The nanobody covered a helical stretch near the N terminus of its target, together with parts of the neighbouring strands and loops. That target was the UPF0102 protein C0593_11305 from a Marinilabiliales bacterium, or possibly one domain of it. All structures and binding changes here were computed, and none was observed in an experiment.

Target sequence: MAKHLETGKQGENIAADYIASKKYKILARNWTAGHLELDIVAKKDNMLIIVEVKTRSGNLEMYNPAIAVNKQKQRQLIRAANRYILAYNINEEVRFDIISVFINGNEHAISHLEDAFYPTL

Starting nanobody: QVQLVESGGGLVQAGGSLRLSCAASGSISGINSMGWYRQAPGKQRELVAVIYNNGYTIYADSVEGRSTISSDNAKNTVYLQLSSLKPEDTAVYYCNAKRGSGGYLTPDDQYWGQGTQVTVSS

This is the structural model for those sequences.
Amino acid sequence: MAKHLETGKQGENIAADYIASKKYKILARNWTAGHLELDIVAKKDNMLIIVEVKTRSGNLEMYNPAIAVNKQKQRQLIRAANRYILAYNINEEVRFDIISVFINGNEHAISHLEDAFYPTL
Amino acid sequence: QVQLVESGGGLVQAGGSLRLSCAASGSISGINSMGWYRQAPGKQRELVAVIYNNGYTIYADSVEGRSTISSDNAKNTVYLQLSSLKPEDTAVYYCNAKRGSGGYLTPDDQYWGQGTQVTVSS
């Protein structure tokens, strides 16, 4: 296999492999229901984990995961998770996580914020 | 399509080492990452290590510090060096290859080898 010049890996695949390295079981990726989307749906310790992935390239910023997902996006994720729960008859507790992937050439950093926000239903 | 052929498994004493190889063939130009998973009897398949086409690697916590994944582009082959082996490492090891990122991850976007048995005796 000839080595291709550069091309960073997209953040969603990196995030998926990262949580798999932490023994999360991935149930779905890029799940959609109408206009609602979930980046990664995973399971760990009898808990359903909804992971929103934020990929950043170019300049690195100060890490602030709370800025990565605003209130409007949080509401969209909660709605999407509810659709997933109904579609698959989920009874487990639900947790929302944010994974931020910073890519600069061959270097990267991963920030995993567990329990980033709570659904208010 | 992509075919993946693993080799290098076998029986080894605890504390020993093995090198697993995975040769890829077929329509490989779109492959973005290759890696290794393992499955012990009665357990779920779990990630061991992944290497991306840009050289970035990810290791499972259970093998970090005891494993090295590498690639040989000329041979379209990915290697997993395992050392300080423990009985808990006993499993069938599967090579995996994934096409690019972005889309929905489906069976059509990734490929699996048939697996190679690694058995670590105490």

Residues are numbered sequentially along each chain, without an antibody numbering scheme. At each step, a script made one or more swaps in the incumbent, the best design so far, and the variant was compared with it.

## Step 1: position 100

Swapping glycine 100 to valine in CDR3 left predicted binding about the same. The glycine had only grazed the target's Lys9, whereas valine rested against both Glu6 and Lys9. The pose shifted, bringing framework Gln44 against the target's Lys25 and taking the binder's Tyr104 off the target's Asn30. Gains and losses may have cancelled, and the starting design remained the incumbent.

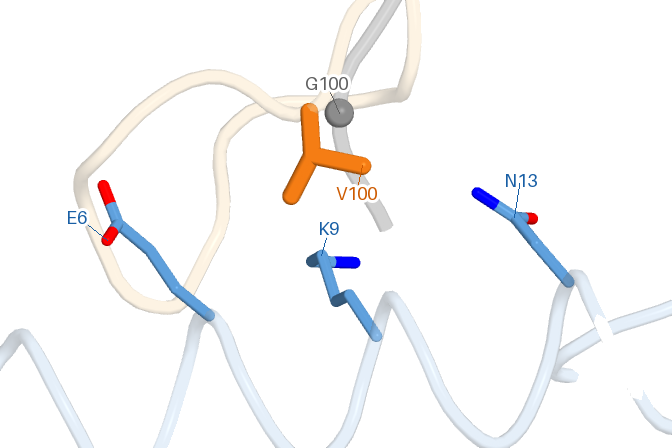
Glycine 100 to valine beside the target's Glu6, Lys9 and Asn13, with the old side chain gray, the new one orange and target residues blue. The close-ups each come from a single predicted structure, whose polar contacts are dashed; some don't hold up in repeat predictions, and the text doesn't count them.

## Step 2: positions 32, 103 and 104

Asparagine 32 to arginine in CDR1 came with glycine 103 to asparagine and tyrosine 104 to phenylalanine in CDR3. Predicted affinity fell sharply. Asn32 had lacked a steady partner, but the backbone of Gly103 had hydrogen-bonded to the target's Asn30, and Tyr104 had lain against Arg29 and Asn30. The variant could not be placed reliably, and no single swap could be blamed.

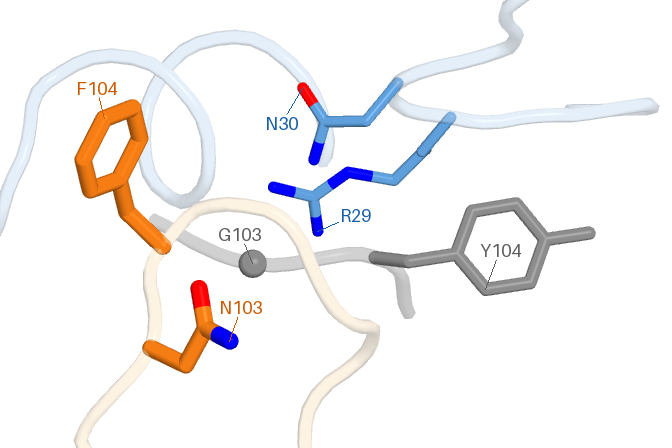
Tyrosine 104 to phenylalanine and glycine 103 to asparagine, laid onto the earlier pose near the target's Arg29 and Asn30.

## Step 3: position 34

Methionine 34 to valine in CDR1 made no real difference to the modelled interface. Although the pose moved, neither residue kept steady contact with the target, which probably explains the indifference. The swap was not kept.

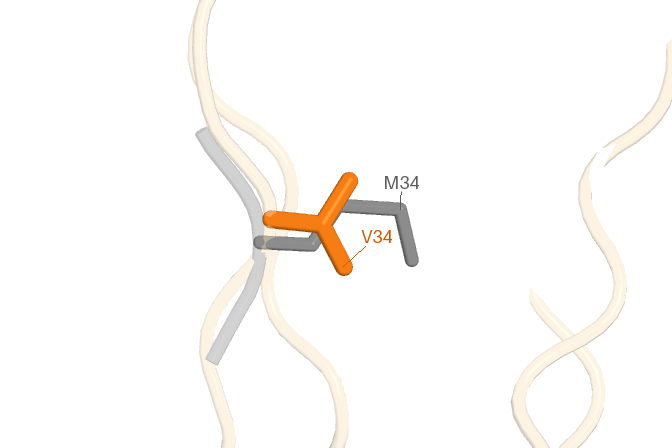
Methionine 34 to valine, with no target residue close enough to draw.

## Step 4: position 58

With isoleucine 58 changed to tyrosine in CDR2, predicted binding was much weaker. The isoleucine had nestled against Asp17 and Tyr18 on the target's helix, and without it the model found no dependable arrangement. A long aromatic side chain may have been a poor fit for a space suited to a compact, branched one.

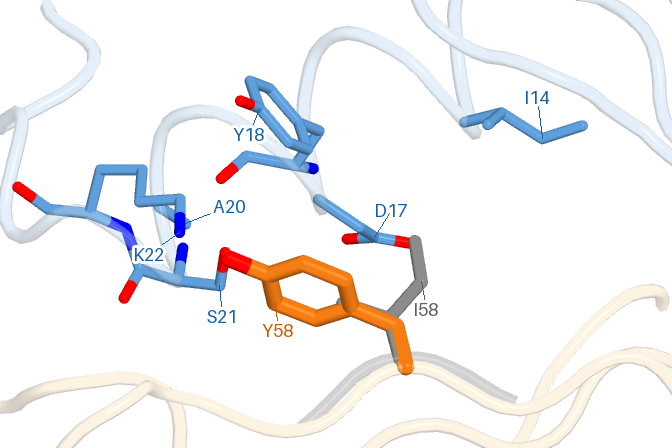
Isoleucine 58 to tyrosine, laid onto the earlier pose near the target's Ile14, Asp17, Tyr18 and Ser21.

## Step 5: positions 59, 99 and 101

Tyrosine 59 to histidine in CDR2, with arginine 99 to lysine and serine 101 to glycine in CDR3, left predicted affinity essentially level. His59 brushed the target's Ser21 as tyrosine had, and Lys99 lost arginine's faint contact with Asn13. Gly101 exchanged serine's glancing contacts with the target's Lys9 and Asn13 for a backbone hydrogen bond to Asn13. These looked like small trades at the rim, and the incumbent stayed.

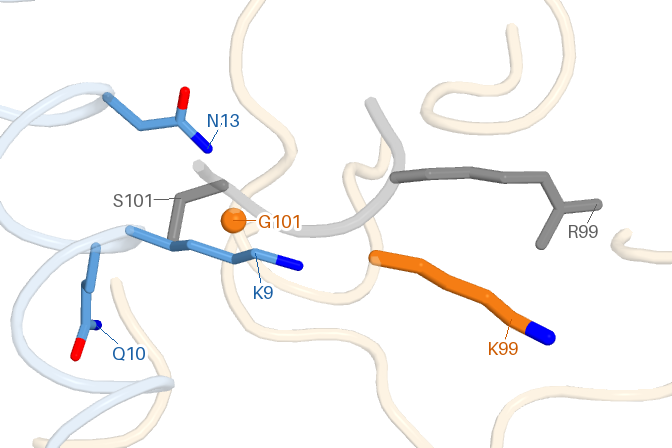
Serine 101 to glycine and arginine 99 to lysine near the target's Lys9, Gln10 and Asn13.

## Step 6: position 56

The modelled interface deteriorated when tyrosine 56 was swapped to aspartate in CDR2. The tyrosine ring had leaned on His108 in a target strand, and the variant's placement was uncertain. A short, charged side chain probably could not replace that broad, largely nonpolar contact.

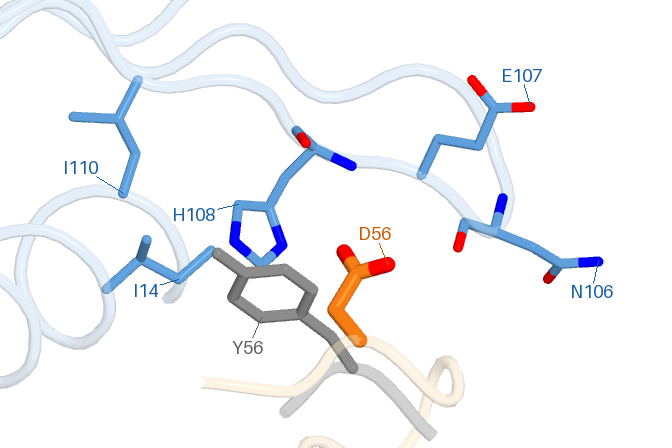
Tyrosine 56 to aspartate near the target's Ile14, His108 and Ile110.

## Step 7: position 50

Valine 50 to lysine in CDR2 weakened predicted binding greatly. The valine had sat just within reach of the target's Asp17, so a lysine might have offered a salt bridge, yet no trustworthy pose emerged. Perhaps the longer chain crowded the binder's Tyr52 and Lys98, which already engaged that aspartate.

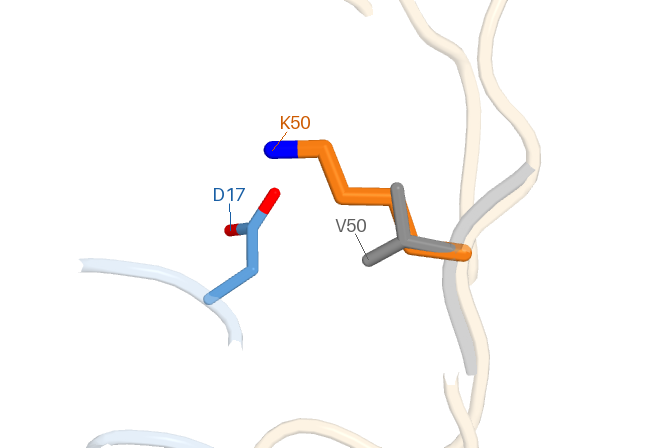
Valine 50 to lysine, laid onto the earlier pose beside the target's Asp17.

## Step 8: position 56

Changing tyrosine 56 to arginine brought a steep fall in predicted affinity. Again the ring that had met the target's His108 was gone, and the model could not settle on a binding mode. Both a short acid and a long base had now fared badly here, suggesting that this patch disliked charge of either sign.

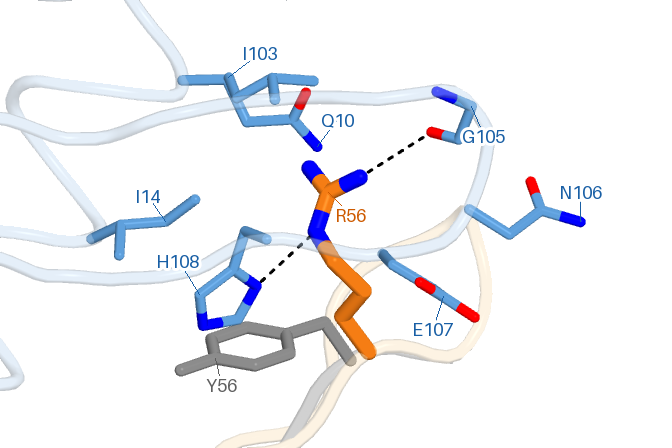
Tyrosine 56 to arginine near the target's Ile14, Ile103, Asn106 and His108.

## Step 9: position 29

After serine 29 was swapped to glycine in CDR1, predicted binding was practically unchanged. The pose shifted, but the position had no lasting contact with the target before or after. The starting design was still the incumbent.

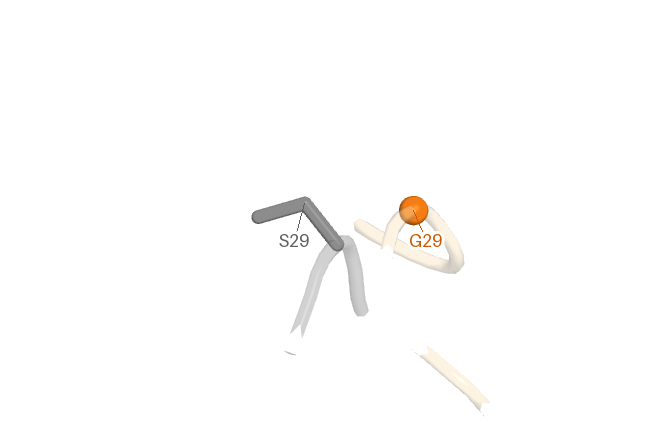
Serine 29 to glycine, with no target residue near enough to be shown.

## Step 10: position 32

With asparagine 32 changed to aspartate in CDR1, predicted affinity rose. Asparagine had found no steady partner, but in a shifted pose the aspartate lay against Gln10 on the target's helix and hydrogen-bonded to it. The two side chains are nearly the same size, so the likely advantage was chemical: a carboxylate is a strong acceptor for a glutamine's amide hydrogens. This variant became the incumbent.

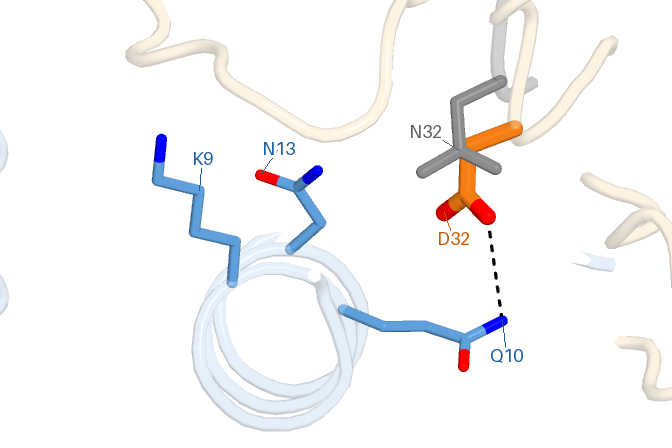
Asparagine 32 to aspartate beside the target's Lys9, Gln10 and Asn13.

## Step 11: positions 56, 99 and 100

Tyrosine 56 to leucine in CDR2 was combined with arginine 99 to aspartate and glycine 100 to valine in CDR3, and the modelled interface improved. In the incumbent's pose, Tyr56 had covered the target's Ile14, His108 and Ile110, and leucine kept this largely nonpolar seat. Asp99 gave up arginine's slight contact with the target's Asn13, while Val100 settled against Lys9, which glycine had only skimmed.

The pose moved as well. The binder's Thr106 gained a backbone hydrogen bond to the target's Lys9, and the binder's Asp108 formed a salt bridge with Lys9 and a hydrogen bond to Asn13. The binder's Asn54 lost its hydrogen bond to the target's His108. The credit could not be divided among the swaps, though Val100 alone had been neutral in the starting design. All three were carried forward.

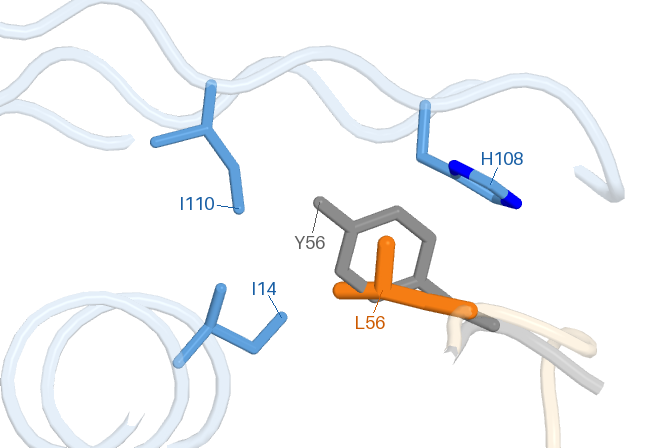
Tyrosine 56 to leucine with the target's Ile14, His108 and Ile110.

## Step 12: position 58

Isoleucine 58 to valine made predicted binding far weaker. Valine is only one carbon smaller than the residue that had fitted against the target's Asp17 and Tyr18, yet the complex could no longer be modelled with confidence. Together with the tyrosine result, this suggested a closely fitted site that tolerated neither more bulk nor less.

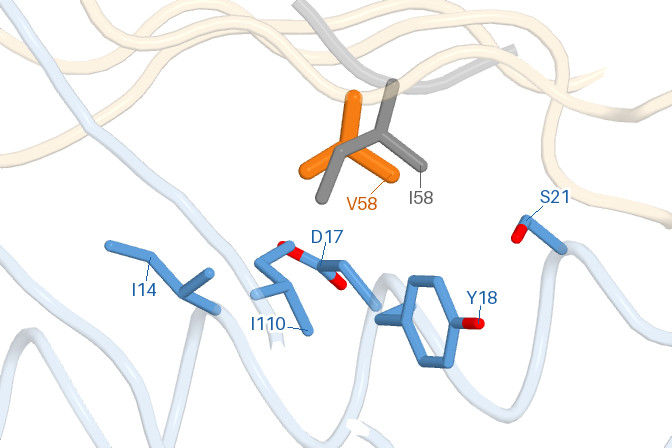
Isoleucine 58 to valine near the target's Ile14, Asp17, Tyr18 and Ile110.

## Step 13: position 98

Predicted affinity dropped heavily on swapping lysine 98 to threonine in CDR3. The lysine had formed a salt bridge with the target's Asp17, and threonine has neither the charge nor the reach to do so. No reliable pose remained, which suggested that this ion pair helped anchor the nanobody.

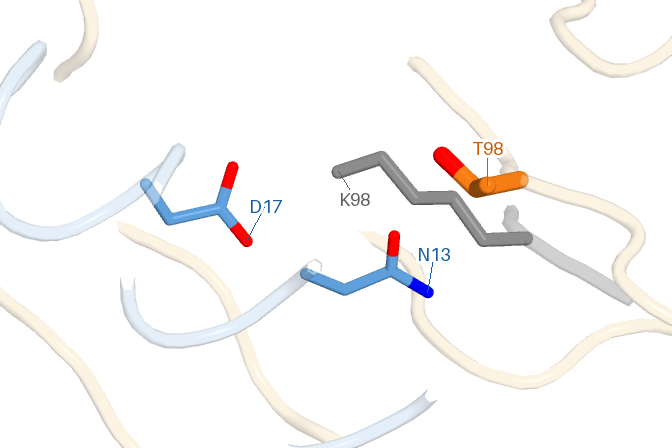
Lysine 98 to threonine near the target's Asn13 and Asp17.

## Step 14: positions 32, 56 and 103

Aspartate 32 to lysine, leucine 56 to isoleucine and glycine 103 to alanine, one in each CDR, made the modelled interface deteriorate badly. Lys32 left the target's Gln10 for a salt bridge with Glu6. Ile56 kept the target's Ile14 and His108 but traded Ile110 for Ile103, Asn106 and Glu107. Ala103 lacked the backbone hydrogen bond that glycine had by then made to the target's Lys9.

In the shifted pose, the binder's Ile58 came off the target's Tyr18, and its Thr106 and Asp108 lost their bonds to Lys9. Framework Glu46 gained a salt bridge with the target's Lys23, and the binder's Asn54 gained hydrogen bonds to Gln10 and the Gly105 backbone. The new polar contacts evidently did not compensate, although the responsible swap could not be singled out.

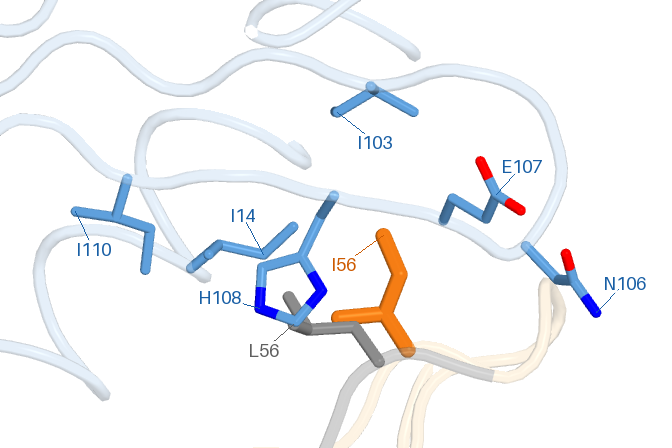
Leucine 56 to isoleucine among the target's Ile14, Ile103, Asn106, Glu107, His108 and Ile110.

## Step 15: position 53

Asparagine 53 to serine in CDR2 left predicted binding much as it was. Asparagine had made no steady contact, and serine merely brushed the target's Gln10. Elsewhere, the binder's Gly103, Thr106 and Asp108 all lost their bonds to the target's Lys9 at no apparent cost, hinting that these were dispensable. The incumbent was retained.

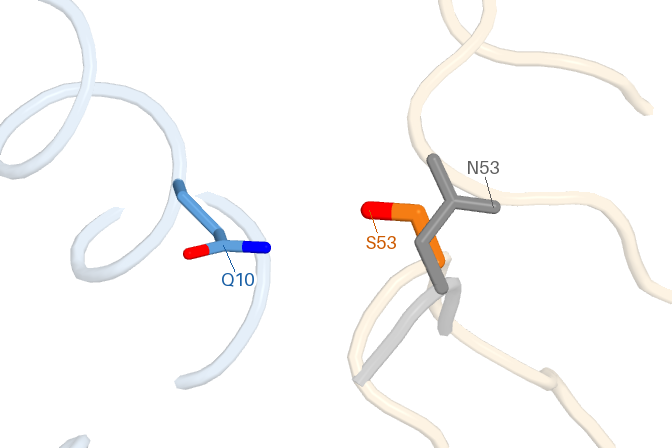
Asparagine 53 to serine beside the target's Gln10.

## Step 16: positions 98, 107 and 108

Lysine 98 to arginine, proline 107 to glycine and aspartate 108 to glycine, all in CDR3, gave stronger predicted binding. Arg98 preserved the salt bridge with the target's Asp17. Gly107 made a backbone hydrogen bond to the target's Asn13, where proline had only grazed Lys9. Gly108 gave up aspartate's bonds to Lys9 and Asn13, and the binder's Gly103 and Thr106 also let go of Lys9.

Meanwhile CDR2 engaged the target's helix more fully, with Tyr52 against Gln10, Asn53 hydrogen-bonded to Gln10, and Ile58 reaching Ile14. A more flexible CDR3 may have allowed this closer seating, but the swaps were not tested separately. All three were kept.

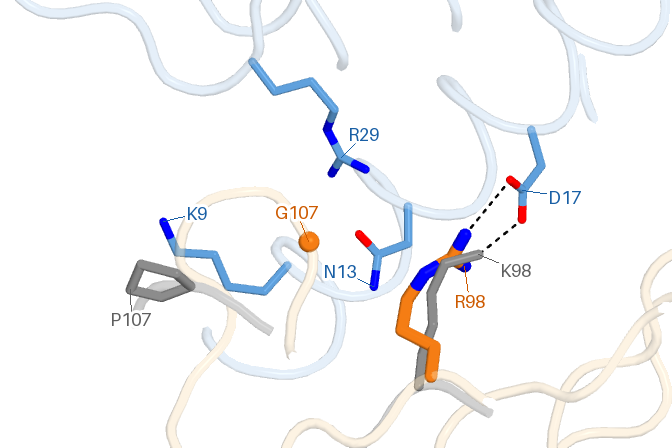
Lysine 98 to arginine and proline 107 to glycine near the target's Lys9, Asn13, Asp17 and Arg29.

## The final design and its target

The design from step 16 was the best overall, with a confidently modelled interface and far stronger predicted binding than the start. It carried Asp32, Leu56, Arg98, Asp99, Val100, Gly107 and Gly108.

Final nanobody: QVQLVESGGGLVQAGGSLRLSCAASGSISGIDSMGWYRQAPGKQRELVAVIYNNGLTIYADSVEGRSTISSDNAKNTVYLQLSSLKPEDTAVYYCNARDVSGGYLTGGDQYWGQGTQVTVSS

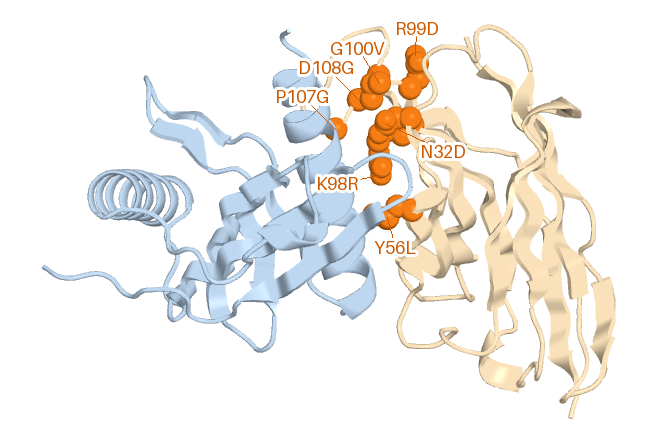
The whole final complex, with the target pale blue, the binder pale orange and the side chains that differ from the start as orange spheres.

The predictions favored a binder that matched the target's helix with both polar and nonpolar partners. The target's Asp17 called for a long, positive side chain at binder position 98, lysine or arginine, alongside a hydrogen bond from Tyr52. The target's Gln10 suited aspartate at position 32, the only gain traced to a single swap, with Asn53 and Asn54 also bonding to it. Ile14, Tyr18, His108 and Ile110 formed a target patch best served by isoleucine at 58 and an uncharged, bulky residue such as leucine or tyrosine at 56.

Other contacts completed the final interface without being tested alone. Framework Leu47 met the target's Asp17 and Ser21, and Asp61 paired with its Lys22. In CDR3, Tyr104 lay along the target's Lys9, Gln10 and Asn13, while the backbones of Thr106 and Gly107 bonded to Asn30 and Asn13, respectively.

The predictions argued against charge at 56, lysine at 50, a larger or smaller residue at 58, and loss of the positive charge at 98. Basic residues at 32 appeared only in poorly performing combinations, so they remained suspect. Extra contacts with the target's Lys9 seemed to matter less than preserving the fit around Gln10, Ile14, Asp17 and Tyr18.